# A helical minibinder against a DUF3168 domain-containing protein

The target is a DUF3168 domain-containing protein from Geodermatophilaceae.

Target sequence: MTVNAIAAATQHVVSRLYASAAVTAHVPAERKRIVQGALPNPEEAEYPLIFVLTYGDPVDTRYNNARRALTEVTVSVRVVMPADDLGPLVPIAVAVDEALDGTRGETATGTVVSCVRISETEMVDRVAGQTVRYLGGRYELLVS

Starting binder: QKKKKDKFKNIIKLMKKLLKHLRYYLKRAKKNLDPKENLEQFGPFLKEAVKIFKEFPGYSPESKKLLKEILKIKKDFEKLLKKIKKKQ

Computed backbone of the complex, before any changes:
């Protein structure tokens, strides 16, 4: 099987988020507000949304015979919405973490053998005179 | 000789990364009073990790130590499973 670690990691993350009742209560699946790679235009954005992005280059680890053993992929997963403070984002970020942390799964392009949150992330931006806040985590996924 | 040493470093790095994740999963499993999903996720991960470690022959004190650590995690997991079964 040909492994694509970035695709496997992001597919695992996205699939887990859509399968979570707690996540989809805030970010309904039919509205497609779990976005990868690029944020929508602010005027077209529906909030809250979840932004999924791979962070840095994957790190391969190989057996002594050069056969691939595991690839490490780091994925940033952030809740995004206009807000005066972090309060509205917290329950969504908690649901995201509950859907992802300590999970595994098979994907079309590899098996995610483990998924661990390694750090929390928070950011604030100004968009068209409105404060937009980001809250989430960086997840380390091991793919085989 | 240098090529062999570099390959050995890669395997030790892999074992350490797996141990870090396994310890985290075990910690999660011990803290979760409703552990079914965590144990279902951790069980297959642990099985895969042990399989990976068995494919790498431990030729050094460091790799031998790391193998002992994974087997201890396996023992701790088995104890946790027995504790869960008693509650059912």
């Amino acid at each position: 099987m040909t492994v694509n670690a970035i695709a496997a990691a992001t597919q695992h993350v996205v699939s887990r988020l859509y399968a979570s009742a707690a996540v989809t209560a805030h970010v309904p699946a039919e509205r497609k507000r779990i976005v990868q790679g690029a944020l929508p235009n602010p005027e077209e954005a529906e909030y809250p949304l979840i932004f999924v992005l791979t962070y840095g280059d994957p790190v391969d680890t190989r057996y002594n015979n050069a056969r691939r053993a595991l690839t490490e992929v780091t994925v940033s997963v952030r809740v995004v919405m206009p807000a005066d403070d972090l309060g509205p984002l917290v329950p969504i970020a908690v649901a995201v973490d509950e859907a992802l942390d300590g999970t595994r799964g098979e994907t079309a392009t590899g098996t995610v053998v483990s998924c661990v949150r390694i750090s929390e992330t928070e950011m604030v931006d100004r968009v068209a005179g409105q404060t937009v806040r980001y809250l989430g985590g960086r997840y380390e996924l091991l793919v085989s | 000789q240098k090529k062999k040493k570099d390959k050995f470093k890669n395997i030790i790095k892999l074992m350490k990364k797996l141990l870090k994740h396994l310890r985290y999963y075990l910690k999660r499993a011990k803290k979760n009073l409703d552990p079914k999903e965590n144990l279902e996720q951790f069980g297959p991960f642990l099985k895969e990790a042990v399989k990976i470690f068995k494919e790498f022959p431990g030729y050094s004190p460091e790799s031998k130590k790391l193998l002992k650590e994974i087997l201890k995690i396996k023992k701790d997991f088995e104890k946790l499973l027995k504790k869960i079964k008693k509650k059912q």

The structures and the changes in binding described here are all computed; none has been observed in an experiment.

## The D101 loop and the V113–S114 strand

The first variant carries R28M and F45I. In the starting design, the first reference, binder R28 sits on helix 1, forms a salt bridge with target D101, hydrogen-bonds to its backbone and packs on G102. F45, on helix 2, packs on target V113 and S114. Together the mutations are predicted to destabilize the complex severely, and neither is kept. The model places neither new side chain reliably, so the contacts cannot apportion the loss. Methionine's lack of charge, which rules out a salt bridge with D101, may contribute.

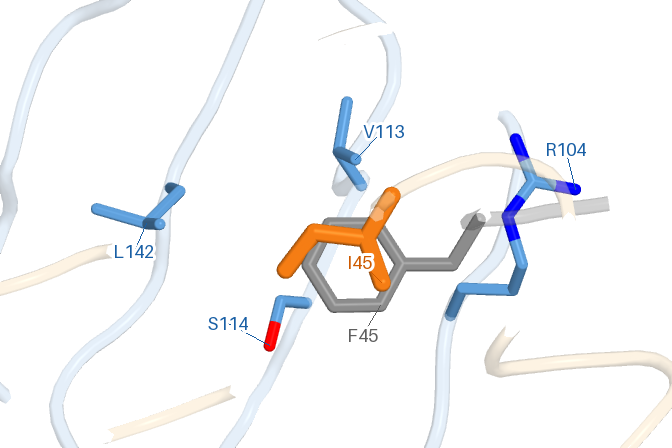
The F45I mutation near target R104, V113, S114 and L142, with the old side chain gray, the new one orange and the target residues blue. The close-ups each come from a single predicted structure, whose polar contacts are dashed; the text goes by what most predictions agree on, which may be fewer bonds.

Next, Q41K is paired with E55V, both on helix 2. Binder Q41 packs on target T103 and hydrogen-bonds to the backbone of R104; E55 forms a salt bridge with R67. Predicted binding is much weaker, and the reference stands. K41 makes only slight contact with target E98, D101 and G102, while V55 has no lasting partner. Binder K17 also loses its contacts with E140 and L142, though K20 gains a salt bridge with E140. One plausible factor is that valine cannot pair with a charged arginine.

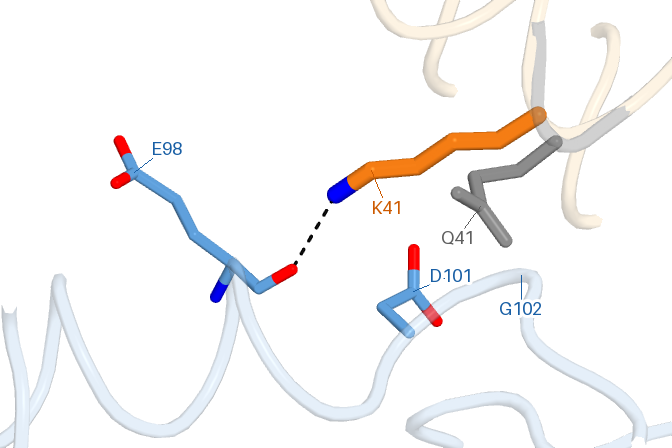
The Q41K mutation near target E98, D101 and G102, with the old binder laid onto the new pose.

R28V and E55Q revisit two of these binder positions, R28 facing target D101 and G102, and E55 facing R67. This variant also ranks far lower than the reference, so both mutations are dropped. V28 holds no stable contact, and Q55 only grazes target Y63. Binder Y25 gains a hydrogen bond to S114, but that does not rescue the prediction. Both replacements are uncharged, so the loss of two salt bridges may be part of the cost.

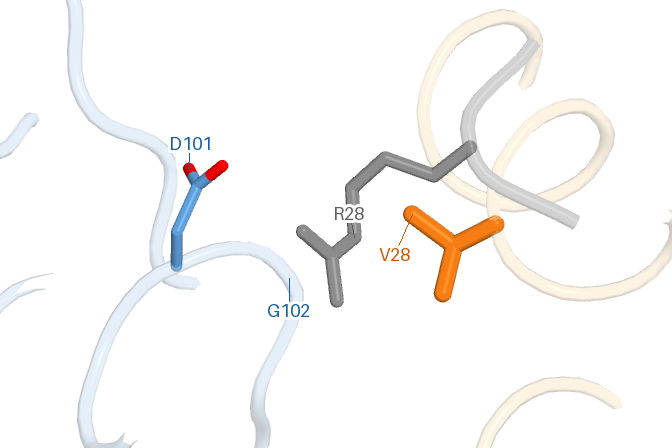
The R28V mutation near target D101 and G102.

K7V and F45L come together in the next variant. Binder K7, near the start of helix 1, hydrogen-bonds to the backbone of target N64, and F45 packs on V113 and S114. The pair is computed to be strongly unfavorable, leaving the reference unchanged. L45 keeps the packing of F45, whereas V7 makes only faint contact with Y63 and N64. Valine's side chain cannot hydrogen-bond, which may matter, but the contacts do not settle which mutation does the damage.

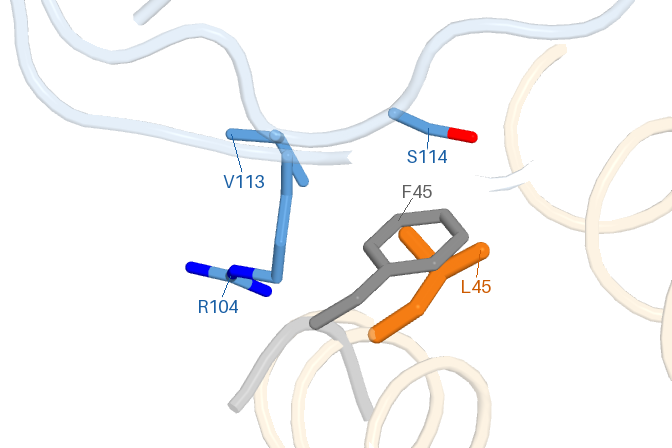
The F45L mutation near target R104, V113 and S114.

## The E72–E140 patch and the D101 loop

K17Q is tested with F56S. Binder K17, on helix 1, forms salt bridges with target E72 and E140 and packs on E140 and L142; F56, in a loop, lightly touches N64. Predicted binding is weaker, and the reference is retained. Q17 keeps a hydrogen bond to E72 but loses the rest, while S56 still lightly touches N64. Glutamine is neutral, so the likely penalty is the loss of charge pairing with the two acids.

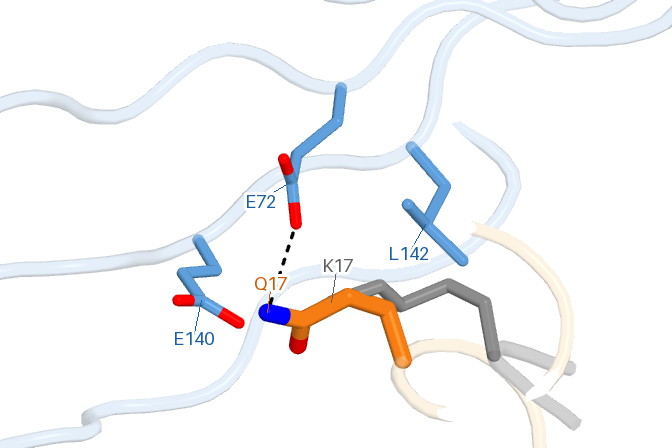
The K17Q mutation near target E72, E140 and L142.

R28Q and E37R shift positive charge from helix 1 to helix 2. Binder R28 contacts target D101 and G102, while E37 has no stable partner. The variant ranks lower than the reference and is set aside. Q28 loses its contacts, and R37 forms a new salt bridge with D101. Binder Y25 exchanges its hydrogen bond to the backbone of C115 for one to S114. Restoring a charge pair with D101 from another position is apparently not enough.

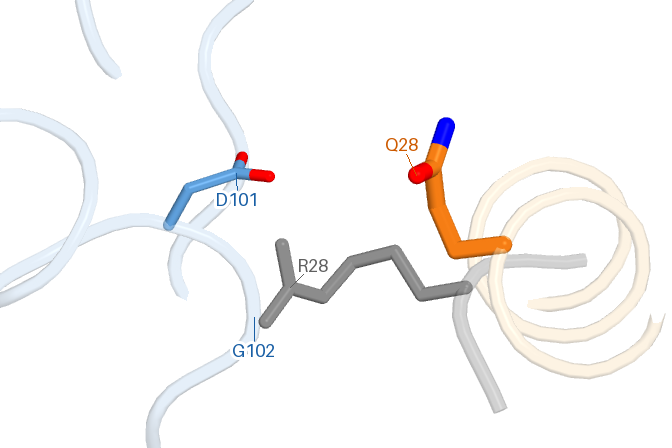
The R28Q mutation near target D101 and G102.

The same R28Q is then combined with F45S, which replaces the aromatic ring packed on target V113 and S114. Predicted binding is essentially unchanged, and the reference remains in place. Q28 again has no stable contact, but S45 packs on V113 and hydrogen-bonds to its backbone, and binder E48 gains a hydrogen bond to S144. Q41 loses its contacts with T103 and R104. The new polar contacts may offset those losses, so losing R28's contacts is not costly in every setting.

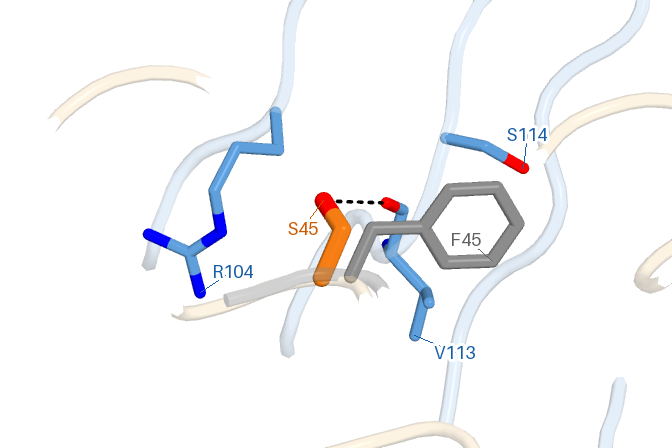
The F45S mutation near target R104, V113 and S114.

R28P and I52K follow. R28 has the D101 and G102 contacts already described, and binder I52, on helix 2, lightly touches target Y63. The variant is predicted to destabilize the complex by a large margin, so the reference does not change. Neither new residue has a dependable modelled position. Proline fits poorly inside a helix, which may contribute, but the contacts cannot separate its effect from that of I52K.

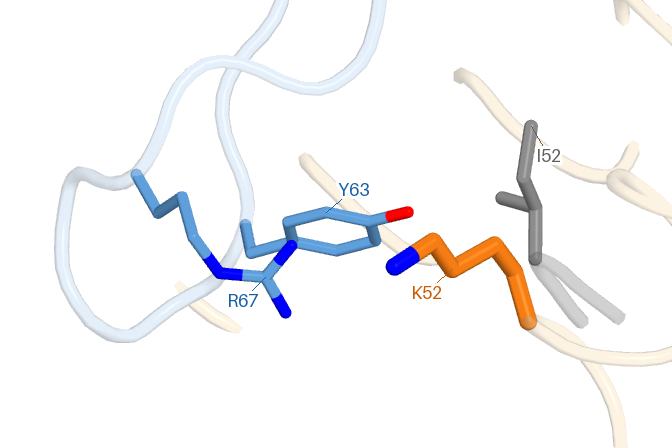
The I52K mutation near target Y63 and R67, with the variant laid onto the earlier design's pose.

## The T61–L70 strands and the neighboring loop

L14E and Y24W both fall on helix 1. Binder L14 packs on target T61 and L70; Y24 hydrogen-bonds to D101 and packs on D101 and V116. This combination is computed to be highly unfavorable and is not carried forward. The modelled positions are too uncertain to describe new contacts. A charged glutamate is a poor substitute for leucine beside L70, a likely but unisolated part of the loss.

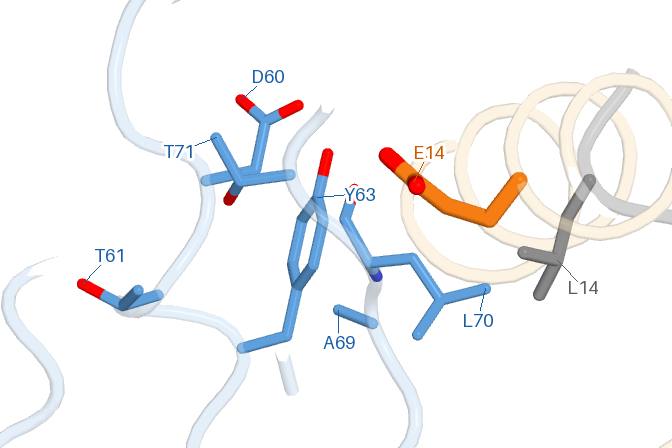
The L14E mutation near target D60, T61, Y63, A69, L70 and T71.

E37D and I52V are both conservative. Binder E37 has no stable target contact, and I52 only brushes target Y63. The variant ranks level with the reference, which is kept. D37 remains without a partner and V52 still brushes Y63. The similar chemistry of each old and new residue probably explains the small effect.

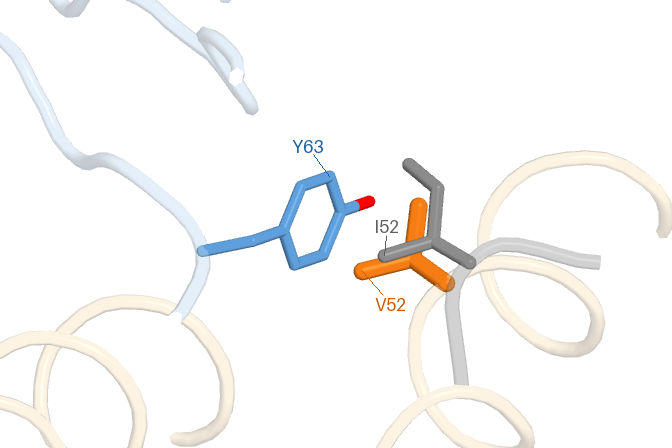
The I52V mutation near target Y63.

K17H and R28N alter two positively charged binder residues, K17 facing target E72, E140 and L142, and R28 facing D101 and G102. Predicted binding is far weaker, and both original residues stay. Neither replacement is placed with confidence. Asparagine is neutral and histidine usually carries less positive charge than lysine, so weaker pairing with the target's acids is a reasonable inference.

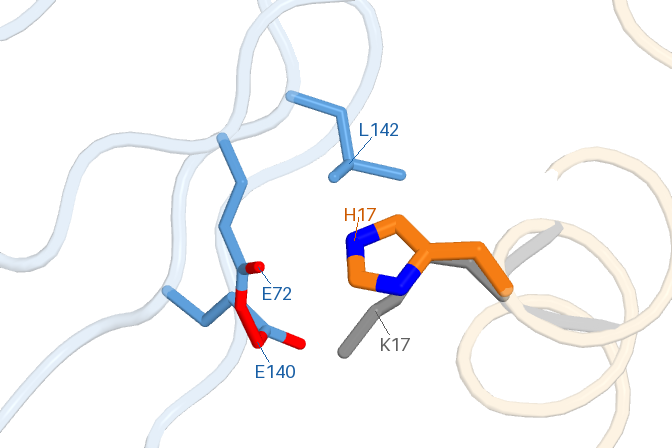
The K17H mutation near target E72, E140 and L142.

E37D returns, now with Q41N. Binder E37 has no stable contact, while Q41 packs on target T103 and hydrogen-bonds to the backbone of R104. The pair is predicted to stabilize the complex, so D37 and N41 enter the new reference. N41 keeps both contacts and adds packing on R104; D37 lightly touches G102. Asparagine retains the amide in a shorter side chain, which may suit this loop. The earlier neutral result with E37D and I52V points toward Q41N, but does not isolate it.

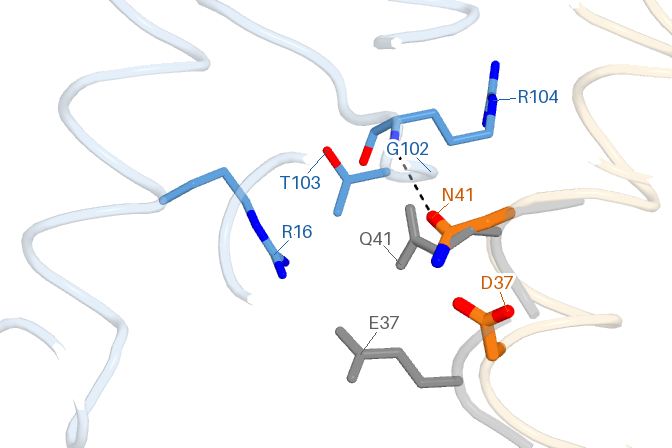
The Q41N and E37D mutations near target R16, G102, T103 and R104.

## From L70 and R104 to Y63

On this new reference, L14T is joined by P44E. Binder L14 packs on target T61 and L70, and P44, on helix 2, packs on R104. The variant is computed to be unfavorable, and neither mutation is kept. T14 still packs on both residues and gains a hydrogen bond to T61; E44 still packs on R104. N41, however, loses its contact with T103 and its hydrogen bond to the backbone of R104. Threonine is smaller and less hydrophobic than leucine, which may weaken the packing.

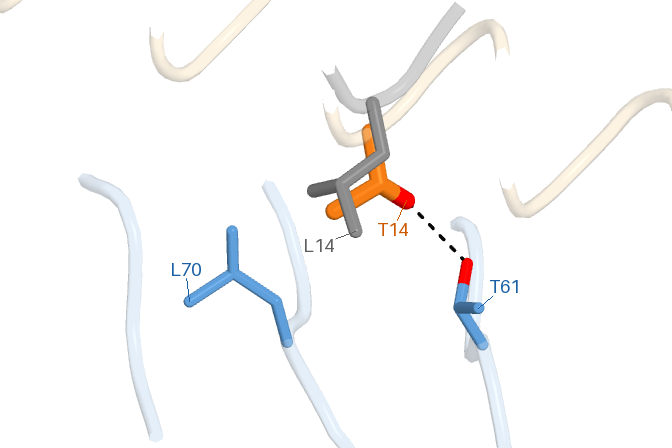
The L14T mutation near target T61 and L70.

K7Q and F56I are introduced next. In the current reference, binder K7 no longer has a stable target contact, and F56 packs on target Y63. The variant ranks higher, so Q7 and I56 join D37 and N41 in the reference. Q7 remains without a partner, and I56 keeps the packing on Y63. Elsewhere, binder E48 gains a salt bridge with R68, and E55 switches its salt bridge from R67 to R68. This added charge pairing may help, although K51 now also lies near R68 with like charge. Neither mutation can claim the gain alone.

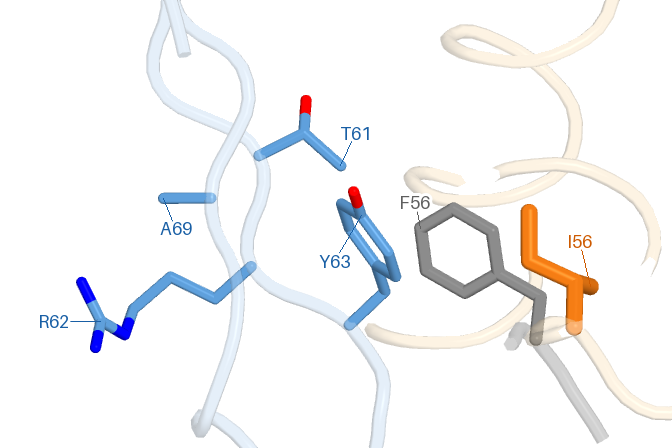
The F56I mutation near target T61, R62, Y63 and A69.

## The central strand at S114–V116

Y25F is combined with D37E, which restores the starting residue at position 37. Binder Y25 packs on target G102, S114 and V116 and hydrogen-bonds to the backbone of T103 and C115; D37 lightly touches G102. Predicted binding is weaker, so Y25 and D37 are retained. F25 packs well, including on T103, but both hydrogen bonds are gone. N41 also loses its hydrogen bond to the backbone of R104. Phenylalanine lacks tyrosine's hydroxyl, a likely reason for some of the loss.

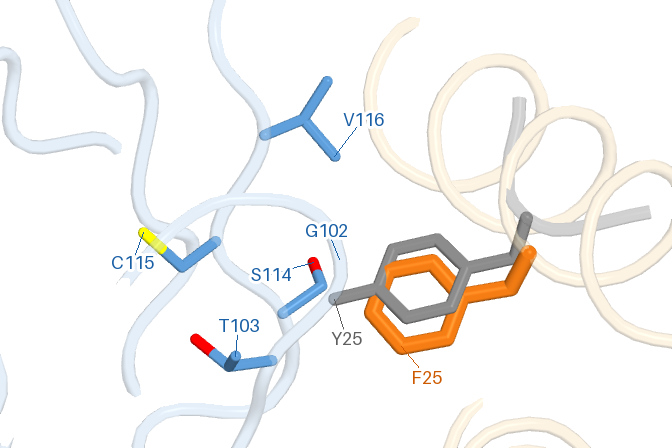
The Y25F mutation near target G102, T103, S114, C115 and V116.

Y25W is then tried with D6E. Y25 has the same packing and backbone hydrogen bonds as before, while binder D6 has no stable target contact. This variant also ranks lower, and the reference holds. W25 packs on target G102, T103 and V116 and hydrogen-bonds to S114, but no longer to the backbone of T103 or C115. As with phenylalanine, an aromatic ring alone does not seem to replace tyrosine. E6 still makes no stable contact.

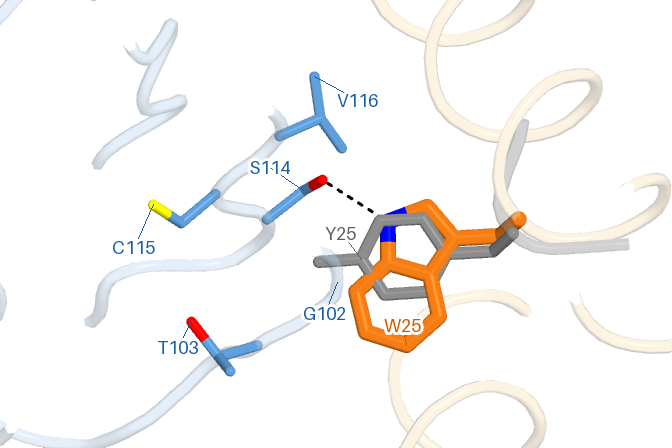
The Y25W mutation near target G102, T103, S114, C115 and V116.

## The acidic patch and the Y63 edge

K17I and P44E address binder K17, which pairs with target E72 and E140 and packs on E140 and L142, and P44, which packs on R104. Together they are predicted to destabilize the complex, and both are rejected. I17 packs on E72 and L142, and E44 still packs on R104. Binder K20 gains a salt bridge with E140, but Y25 loses its hydrogen bonds to the backbone of T103 and C115. Isoleucine cannot replace lysine's charge, a probable contributor.

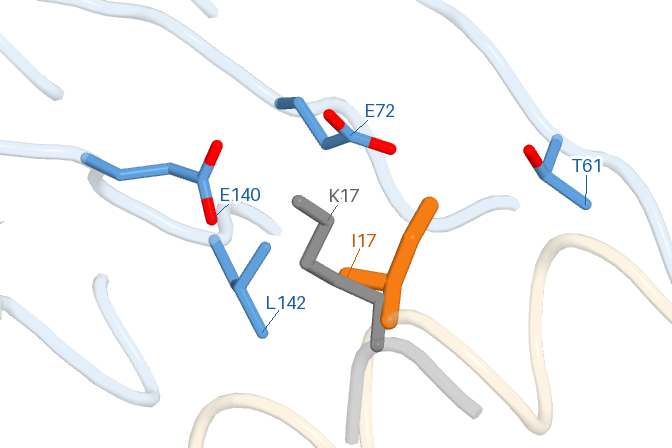
The K17I mutation near target T61, E72, E140 and L142.

K17W, at the same acidic patch, is paired with D37A, which removes the light contact with target G102. Predicted binding is much weaker, and the reference is unchanged. W17 packs broadly, on target V59, T61, L70, T71, E72 and L142, yet forms no salt bridge. K20 again pairs with E140, while Y25 loses its hydrogen bond to the backbone of C115. Extra packing apparently does not compensate for the missing charge at position 17.

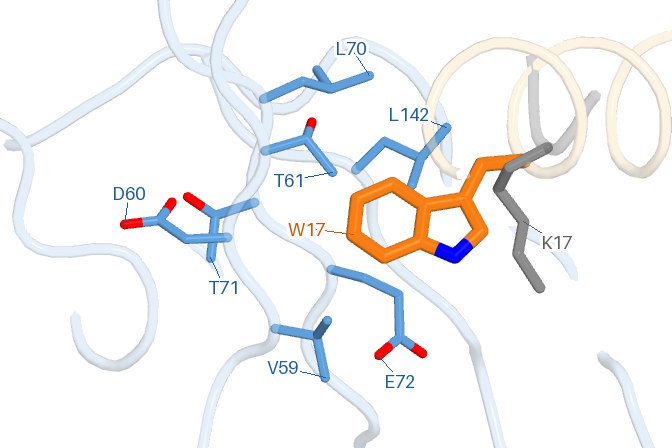
The K17W mutation near target V59, D60, T61, L70, T71, E72 and L142.

N10T and E55D fall on helices 1 and 2. Binder N10 slightly touches target T61; E55 packs on Y63 and forms a salt bridge with R68. The variant is predicted to bind about as well as the reference, which stays. T10 now packs on T61, and D55 keeps Y63 but loses the salt bridge. Aspartate's shorter side chain may explain that loss, and the firmer T61 contact may offset it.

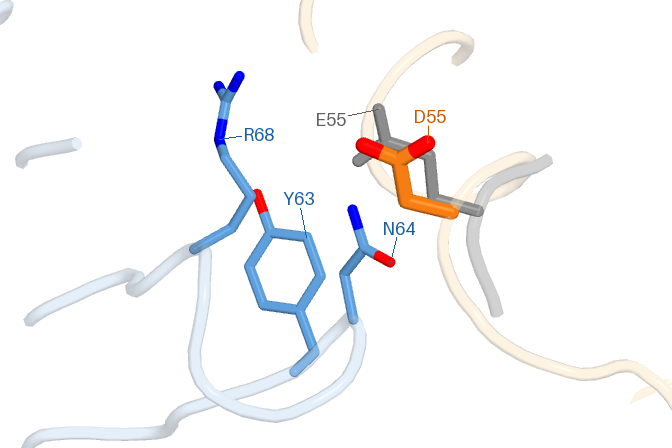
The E55D mutation near target Y63, N64 and R68.

## The assembled interface

The best design overall is the reference carrying K7Q, E37D, Q41N and F56I. It ranks far higher than the starting design.

Best design: QKKKKDQFKNIIKLMKKLLKHLRYYLKRAKKNLDPKDNLENFGPFLKEAVKIFKEIPGYSPESKKLLKEILKIKKDFEKLLKKIKKKQ

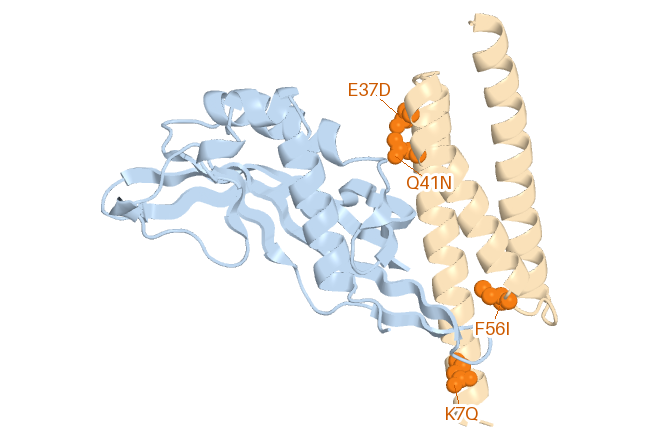
The whole complex, with the target pale blue, the binder pale orange and the side chains that differ from the start shown as orange spheres.

## What this target wants from a binder

The predictions favor a positive charge at binder position 17, facing target E72 and E140. Every replacement tried there ranks lower, whether polar, aromatic or aliphatic, though always alongside a second mutation. Position 25 favors tyrosine, which combines packing with hydrogen bonds to the backbone of T103 and C115; phenylalanine and tryptophan both rank lower in their pairs. Position 14 favors a hydrophobic side chain against T61 and L70, with glutamate and threonine both in losing combinations.

At position 41, a short amide beside T103 and R104 looks favorable, and lysine is best avoided. Arginine at 28 suits D101, but its value depends on context, since R28Q with F45S is neutral. That same result shows that F45 is not strictly required. Near Y63 and R68, the best design uses I56 with acidic E48 and E55, yet E55D is tolerated alongside N10T.

The predictions advise against proline at 28, lysine at 52 and glutamate at 44, with the caution that none was tested alone. More contact is not automatically better: at position 17, matching the target's charge appears to matter more than covering more of its surface.